The target is CheW from Cyanobacteriota, an adaptor protein of bacterial chemotaxis signalling. The binding site combines a largely nonpolar loop with neighbouring strands and the turn between them.

Target sequence: MSNSVKQALSVNPTSPLERAADLDATLASVAADPGESEQKFLRFRLGQDTALLAVDVITQVLKIASSEILPVPQMPGCVLGLYNWRGEMLWLVDLDQFLGLPQALSTVEAWATRMVITVQIRNQVLGLVVPQVNDIEPHEIRQIQPATAALFPSRLLPFIQGYLTESGSAVLDVVAIARAPLWQTCHR

Starting minibinder, 63 residues in three helices: SEEASKRFKIAIEEILEEFPNKDEAVKFMERLKERFGDYEENAEIIEKVKEEVLKKYEELEEQ

Modelled complex:
């Protein structure tokens, strides 16, 4: 076991908050492998299925109380509001609603807490709200194939980087999601 | 950072463009201060924008 992994595992994982920090630290330490034939992905619930997002664009995974979300009037329904993320204004977008997907059966229950995948693209940070976050999975880059209209609805294709041939799981294109005029379209 | 403060201020100003009246804008700015005012730089920016909004509405009343 490398020193980086041992150090991450020995960080005080005694509280729920420190367990979330342990996951983030572990991600950083295992990503130190210089081999580029594999890439790490976060799996999460999307619609009635699951999807993948490259760990390289993820800054943090949060579990927040819905009461911490400041709603903003006049925004599209997929824009839940604002969250104070380390003193920065983080826009929160419900990813199912943004993509026009059927919501999970427990969407009514989710009002208490939300899972947020924070992503950074250049100078922008965005919070993607999903019903559930699963595990981090290594996948070979060559197993990611271009998505086509035969496999995915046309409205989703602009936001799909590719898919894993083994499982058929979509890999989302965070740059495309961030470019969408999420918070400016409703009333302009 | 200075760039982050600019983005924070611009974001508030863009949000407020969609508000229908002074009372709603002031109410939102108060809630924004409650949620983001634990950082002094943010609280200062929020108060500055609130003053600008109030001045803007005063100018409209003079017309």
């Amino acid at each position: 076991m490398s020193n980086s992994v041992k150090q991450a595992l020995s960080v005080n994982p005694t509280s729920p908050l420190e367990r979330a920090a342990d996951l983030d630290a572990t991600l950083a330490s295992v990503a130190a492998d210089p081999g580029e034939s594999e890439q790490k992905f976060l799996r999460f619930r999307l619609g009635q299925d699951t999807a993948l997002l490259a760990v390289d664009v993820i800054t943090q995974v949060l579990k927040i109380a819905s009461s911490e979300i400041l709603p903003v009037p006049q925004m599209p329904g997929c824009v839940l509001g604002l969250y104070n993320w380390r003193g920065e204004m983080l826009w929160l977008v419900d990813l199912d609603q943004f993509l026009g997907l059927p919501q999970a059966l427990s969407t009514v229950e989710a009002w208490a807490t939300r899972m947020v995948i924070t992503v950074q693209i250049r100078n922008q940070v965005l919070g993607l709200v999903v019903p559930q976050v699963n595990d981090i999975e290594p996948h070979e880059i060559r197993q990611i194939q271009p998505a086509t209209a035969a496999l995915f609805p046309s409205r989703l294709l602009p936001f799909i980087q590719g898919y894993l041939t083994e499982s058929g799981s979509a890999v989302l294109d965070v740059v495309a999601i961030a470019r969408a005029p999420l918070w400016q379209t409703c009333h302009r | 950072s200075e760039e982050a403060s600019k983005r924070f201020k611009i974001a508030i100003e863009e949000i407020l463009e969609e508000f229908p009246n002074k009372d709603e804008a002031v109410k939102f700015m108060e809630r924004l201060k409650e949620r983001f005012g634990d950082y002094e730089e943010n609280a200062e920016i929020i108060e500055k924008v609130k003053e600008e909004v109030l001045k803007k509405y005063e100018e409209l009343e003079e017309q």

At the start, the binder's first helix rests on target Met89 and Trp91, while its second covers target Leu70, Val72, Pro73 and Leu82 through Asn84. All structures and outcomes here come from computer prediction, with no binding measured. Each design changes the parent sequence, the best so far, and is compared with it.

## Design 1

Changing isoleucine 12 to leucine and lysine 50 to arginine gives a predicted gain. Position 12, in the first helix, only grazes target Met89 either way, and position 50, in the third, has no lasting target contact. Elsewhere, binder Arg7 forms a salt bridge with target Glu88, and binder Ile15 and Leu32 reach Met89, though binder Arg35 loses a backbone hydrogen bond to target Ile69. The benefit may be indirect, since leucine suits helices better than isoleucine. Both changes enter the parent sequence.

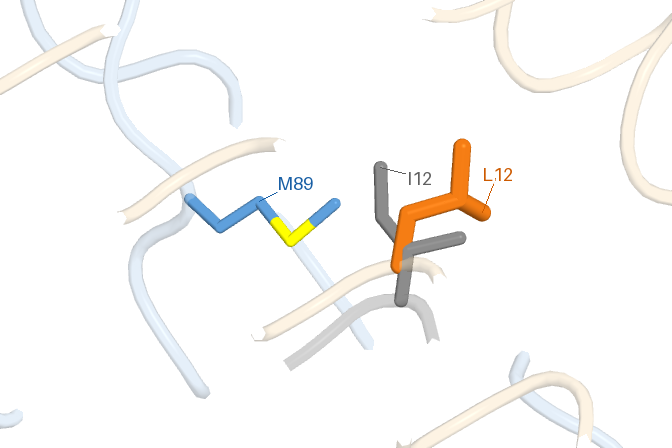
Isoleucine 12 to leucine beside target Met89, with the old side chain gray, the new one orange and target residues blue. Each close-up shows one of several predicted models, with close polar atoms joined by dashes; some don't hold up in repeat predictions, and the text doesn't count them.

## Design 2

Alanine 4 to proline with leucine 12 to methionine brings a large predicted loss. Binder Pro4 meets target Asn123 instead of brushing Glu88, and binder Met12 lies against target Trp91. Binder Ile15 and Leu32 both leave target Met89. Proline lacks a backbone hydrogen-bond donor and may disturb the first helix.

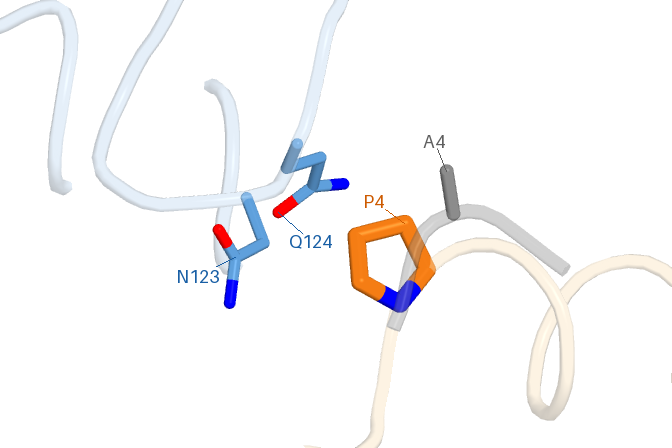
Alanine 4 to proline near target Asn123 and Gln124, with the old binder overlaid on the new pose.

## Design 3

Alanine 4 to arginine and leucine 32 to phenylalanine together yield a predicted gain. Where alanine hardly reached, the long, positive Arg4 forms a salt bridge with target Glu88 and hydrogen-bonds to the Gly87 backbone. In the second helix, the larger Phe32 adds target Leu82 to its nonpolar contacts with Leu70 and Met89. Binder Arg7 gives up its salt bridge, and binder Ile15 leaves Met89. This becomes the parent sequence.

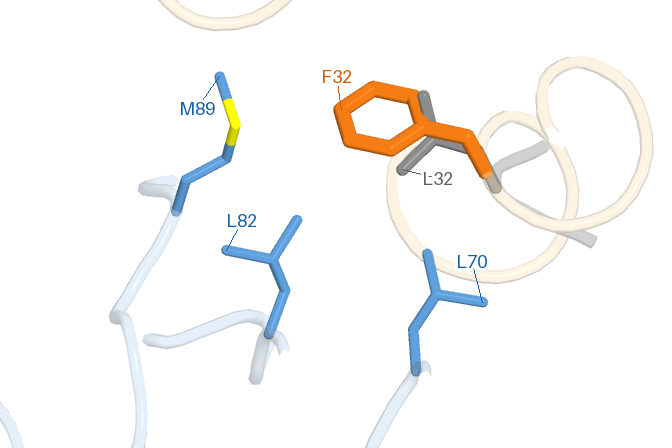
Leucine 32 to phenylalanine among target Leu70, Leu82 and Met89.

## Design 4

With phenylalanine 32 to leucine and arginine 35 to lysine, the prediction is essentially unchanged. Binder Leu32 loses target Leu82, and binder Lys35 keeps the hydrogen bonds to target Ser67 and Asn84 but leaves Leu70. The binder's Arg7 salt bridge and Ile15 contact with target Met89 return, perhaps compensating. The parent sequence stays.

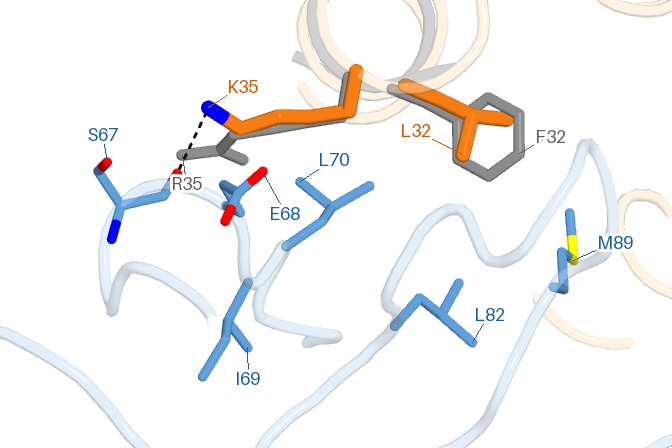
Arginine 35 to lysine and phenylalanine 32 to leucine near target Ser67, Leu70, Leu82 and Met89, with the old binder overlaid on the new pose.

## Design 5

Phenylalanine 28 to tryptophan, arginine 35 to phenylalanine and glutamate 62 to asparagine produce a predicted gain. Binder Trp28 still covers target Leu70, Val72 and Pro73, but also reaches Leu82 and hydrogen-bonds to the Pro71 backbone, something phenylalanine's ring cannot do. Binder Phe35 trades the hydrogen bond to target Ser67 for packing along Glu68 and Ile69, keeping Leu70. Position 62 stays off the interface. Fuller coverage of the target loop is a plausible cause, and all three changes are carried forward.

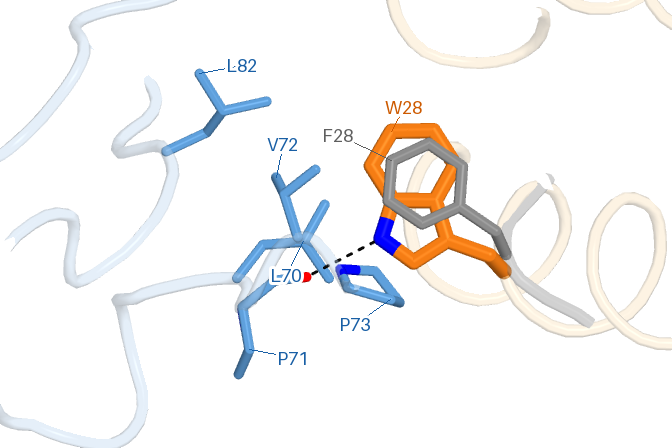
Phenylalanine 28 to tryptophan against target Leu70 through Pro73 and Leu82, with the old binder overlaid on the new pose.

## Design 6

The prediction holds level for phenylalanine 19 to leucine, phenylalanine 35 to histidine and tyrosine 39 to asparagine. Binder Leu19, in a loop, keeps target Pro73. The polar ring of binder His35 leaves target Ile69 but restores the Ser67 hydrogen bond. Binder Asn39 only skims target Gly87, where tyrosine hydrogen-bonded and also packed against Arg86. None is retained.

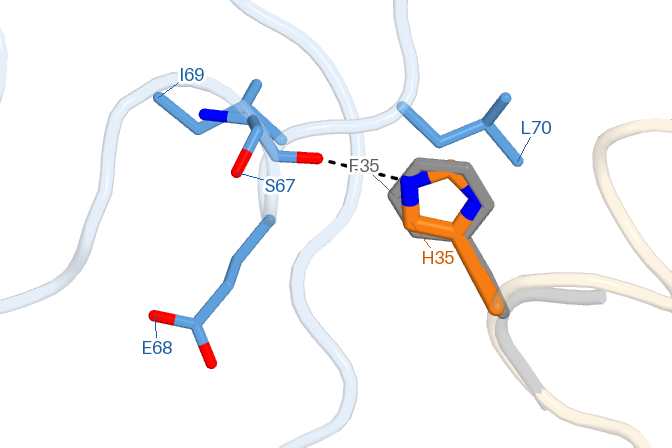
Phenylalanine 35 to histidine beside target Ser67 through Leu70.

## Design 7

Glutamate 14 to alanine, lysine 27 to glutamate and tyrosine 39 to aspartate make no clear predicted difference. Binder positions 14 and 27 have no lasting target contact before or after. Asp39 loses tyrosine's hold on target Arg86 and Gly87, which suggests those contacts are dispensable. The parent sequence stands.

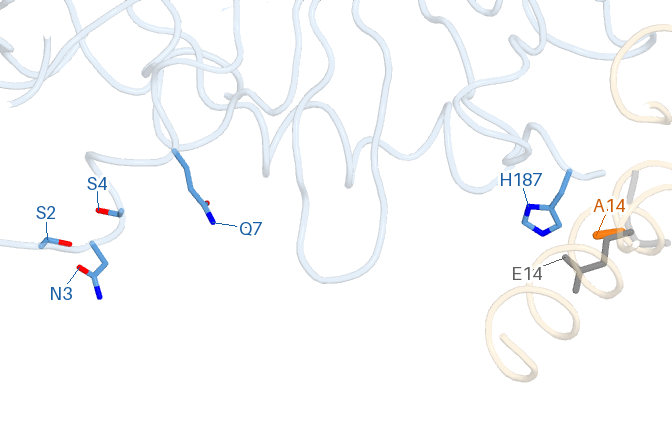
Glutamate 14 to alanine, drawn with target Ser2, Asn3, Ser4, Gln7 and His187.

## Design 8

Isoleucine 10 to asparagine with proline 20 to aspartate is also neutral in the prediction. Binder position 10 stays clear of the target, and loop position 20 just brushes target Gln74 either way, so little interface is at stake. Neither change is kept.

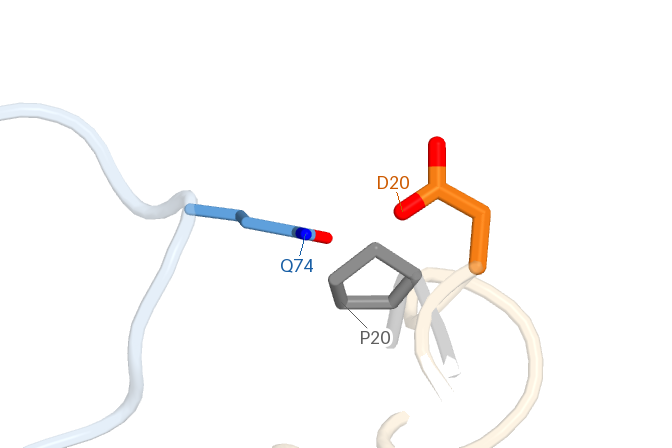
Proline 20 to aspartate near target Gln74.

## Design 9

A large predicted loss follows alanine 11 to glycine and tyrosine 39 to aspartate. Binder Gly11 lacks the methyl group that sat on target Met89. The pose shifts, binder Asp39 meets target Pro181, and binder Arg4 loses its salt bridge. Since Asp39 is tolerated in design 7, the likelier cause is glycine, which also loosens helices.

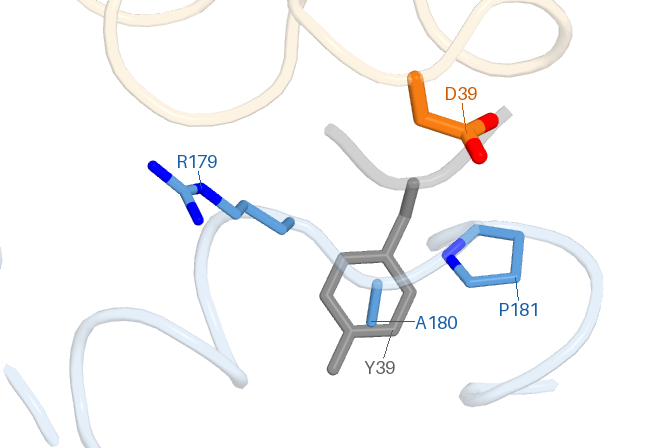
Tyrosine 39 to aspartate near target Arg179, Ala180 and Pro181, with the old binder overlaid on the new pose.

## Design 10

Alanine 11 to arginine plus phenylalanine 35 to leucine causes a large predicted loss. The binder adopts a different pose, with neither residue in steady target contact. Arginine may be too bulky and polar for alanine's place against target Met89, though losing the ring at 35 could also matter.

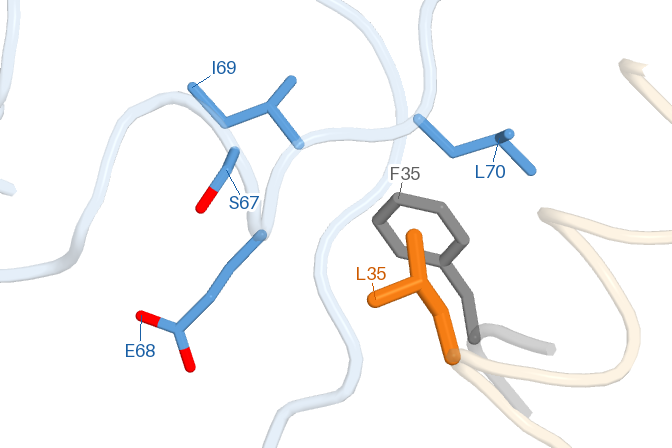
Phenylalanine 35 to leucine, drawn with target Ser67 through Leu70.

## Design 11

For alanine 11 to serine, tryptophan 28 to phenylalanine and phenylalanine 35 to histidine, the predicted loss is large. No reliable pose emerges, so the new contacts cannot be read. His35 is tolerated in design 6, which points toward a polar serine facing target Met89, the missing tryptophan, or the combination.

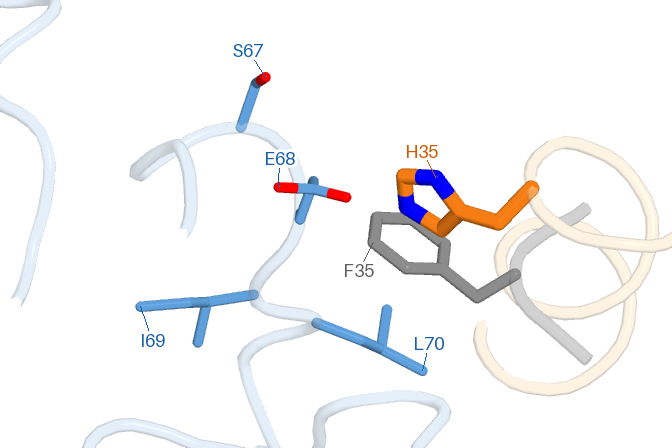
Phenylalanine 35 to histidine near target Ser67 through Leu70, with the variant overlaid on the earlier design's pose.

## Design 12

Phenylalanine 32 to tyrosine and phenylalanine 35 to tyrosine lead to a large predicted loss. Binder Tyr35 keeps its contacts and adds a hydrogen bond to target Ser67, while binder Tyr32 loses target Leu82. Leucine at 32 also misses Leu82 without a clear penalty in design 4, so the trouble may instead be a hydroxyl in nonpolar surroundings.

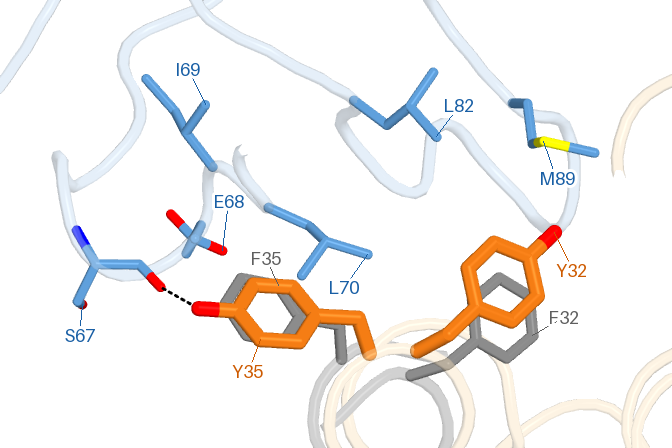
Phenylalanines 32 and 35 to tyrosine near target Ser67 through Leu70, Leu82 and Met89.

## Design 13

Leucine 12 to glutamine, phenylalanine 19 to leucine and phenylalanine 35 to isoleucine give a large predicted loss. In a different pose, binder positions 12 and 19 leave the target, and Ile35 lands by target Arg122, Gln124 and Leu126. Leu19 is tolerated in design 6, making the polar Gln12 or the branched Ile35 more suspect.

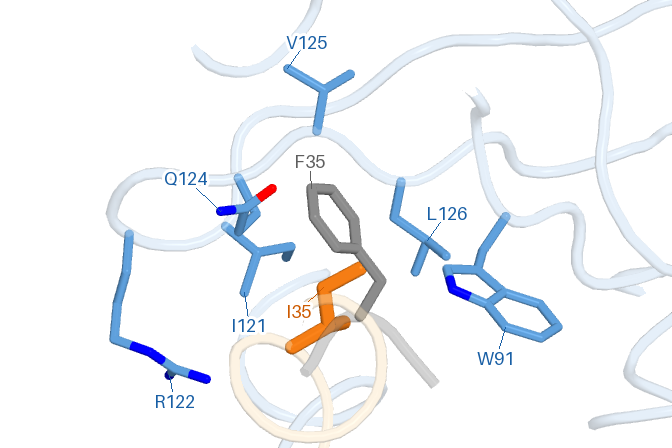
Phenylalanine 35 to isoleucine near target Arg122, Gln124 and Leu126, with the old binder overlaid on the new pose.

## Design 14

Changing phenylalanine 8 to leucine and arginine 31 to tyrosine results in a large predicted loss. Binder Leu8 still touches target Met89, while binder Tyr31 only grazes the target Leu70 that arginine lay against. Thinner packing may contribute, but these modest differences do not explain the size of the loss.

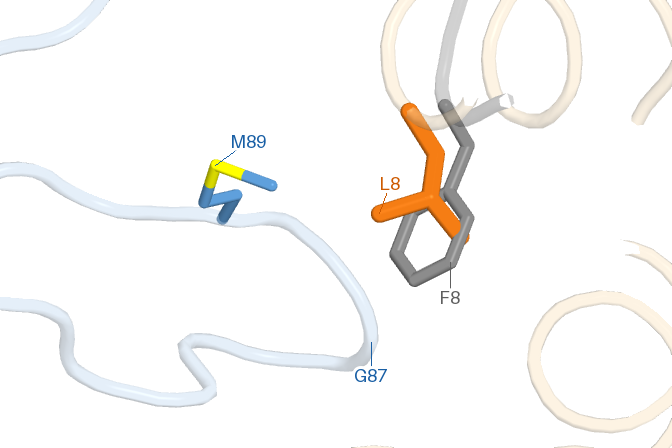
Phenylalanine 8 to leucine beside target Gly87 and Met89.

## Design 15

Glutamate 14 to aspartate with proline 20 to asparagine shows a large predicted loss. No dependable pose is found. Neither binder position had much target contact, and both accept other changes, so the contacts offer no explanation.

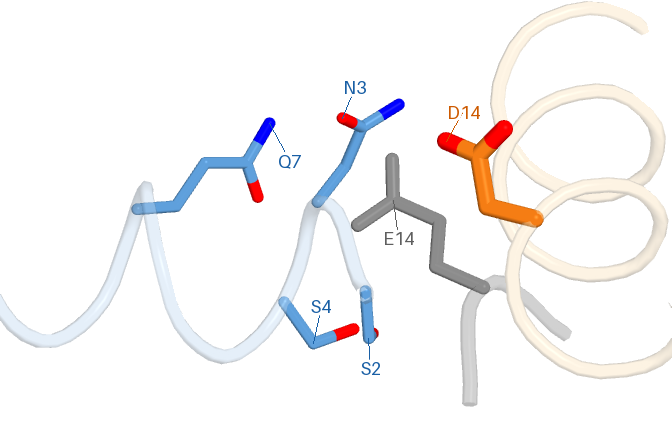
Glutamate 14 to aspartate near target Ser2, Asn3, Ser4 and Gln7, with the variant overlaid on the earlier design's pose.

## Design 16

Leucine 12 to tyrosine and phenylalanine 32 to tyrosine give a predicted loss. Binder Tyr12 still only grazes target Met89, and neighbouring Ala11 loses that contact. Binder Tyr32 again misses target Leu82, consistent with a poorly placed hydroxyl, although it is never tested alone.

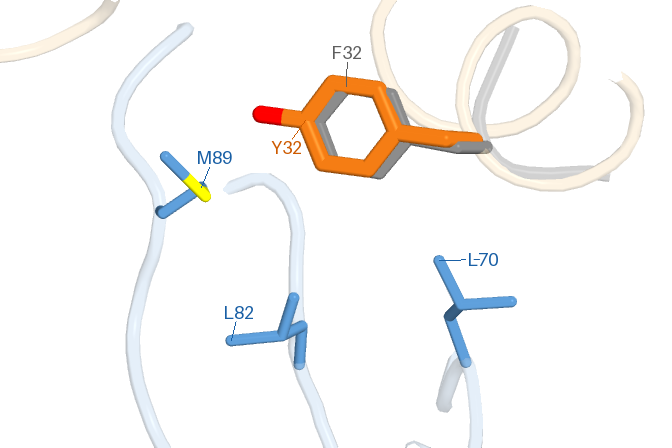
Phenylalanine 32 to tyrosine among target Leu70, Leu82 and Met89.

## Design 17

Phenylalanine 8 to tyrosine, glutamate 14 to glycine and phenylalanine 35 to alanine bring a large predicted loss. Binder Tyr8 keeps target Met89, and position 14 remains out of contact. Binder Ala35 retains its backbone hydrogen bond to target Asn84 but no longer covers Glu68 through Leu70. Binder Arg4 loses its hydrogen bond to target Gly87, while binder Ile15 and Glu18 pick up target Val72 and Gln74, respectively. The uncovered patch and a glycine within the helix could both contribute.

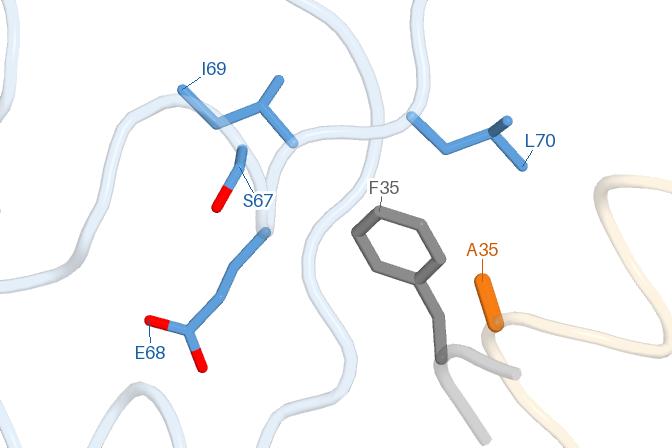
Phenylalanine 35 to alanine beside target Ser67 through Leu70.

## The final design

Design 5 is the best overall, combining its changes with those of designs 1 and 3. It is a large predicted gain over the start, with a confidently modelled interface.

Final sequence: SEERSKRFKIALEEILEEFPNKDEAVKWMERFKEFFGDYEENAEIIEKVREEVLKKYEELENQ

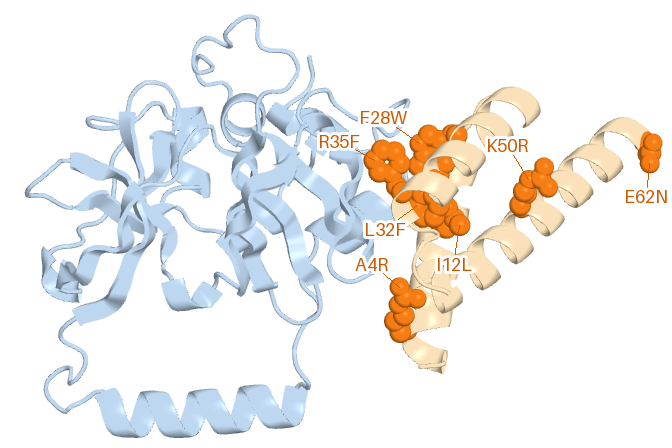
The final complex, with the target pale blue, the binder pale orange and side chains that differ from the start as orange spheres.

## What the target favors

The predictions favor nonpolar coverage of target Leu70, Val72, Pro73, Leu82 and Met89. On the binder's second helix, that means Trp28, which also hydrogen-bonds to the target backbone, phenylalanine or possibly leucine at 32, and Phe36, which is never varied. Position 35 does well with phenylalanine or histidine, and Arg31 lies against target Leu70. On the first helix, Phe8 and a small Ala11 meet target Met89, Ile15 meets Trp91, and Arg4 pairs with Glu88 at the edge. Binder Tyr39 appears replaceable.

The predictions disfavor designs with glycine or proline introduced into the first helix, replacements for Ala11 or Phe8, tyrosine at 32, or alanine, leucine or isoleucine at 35. Each of these comes with other changes, so the individual preferences remain inferences.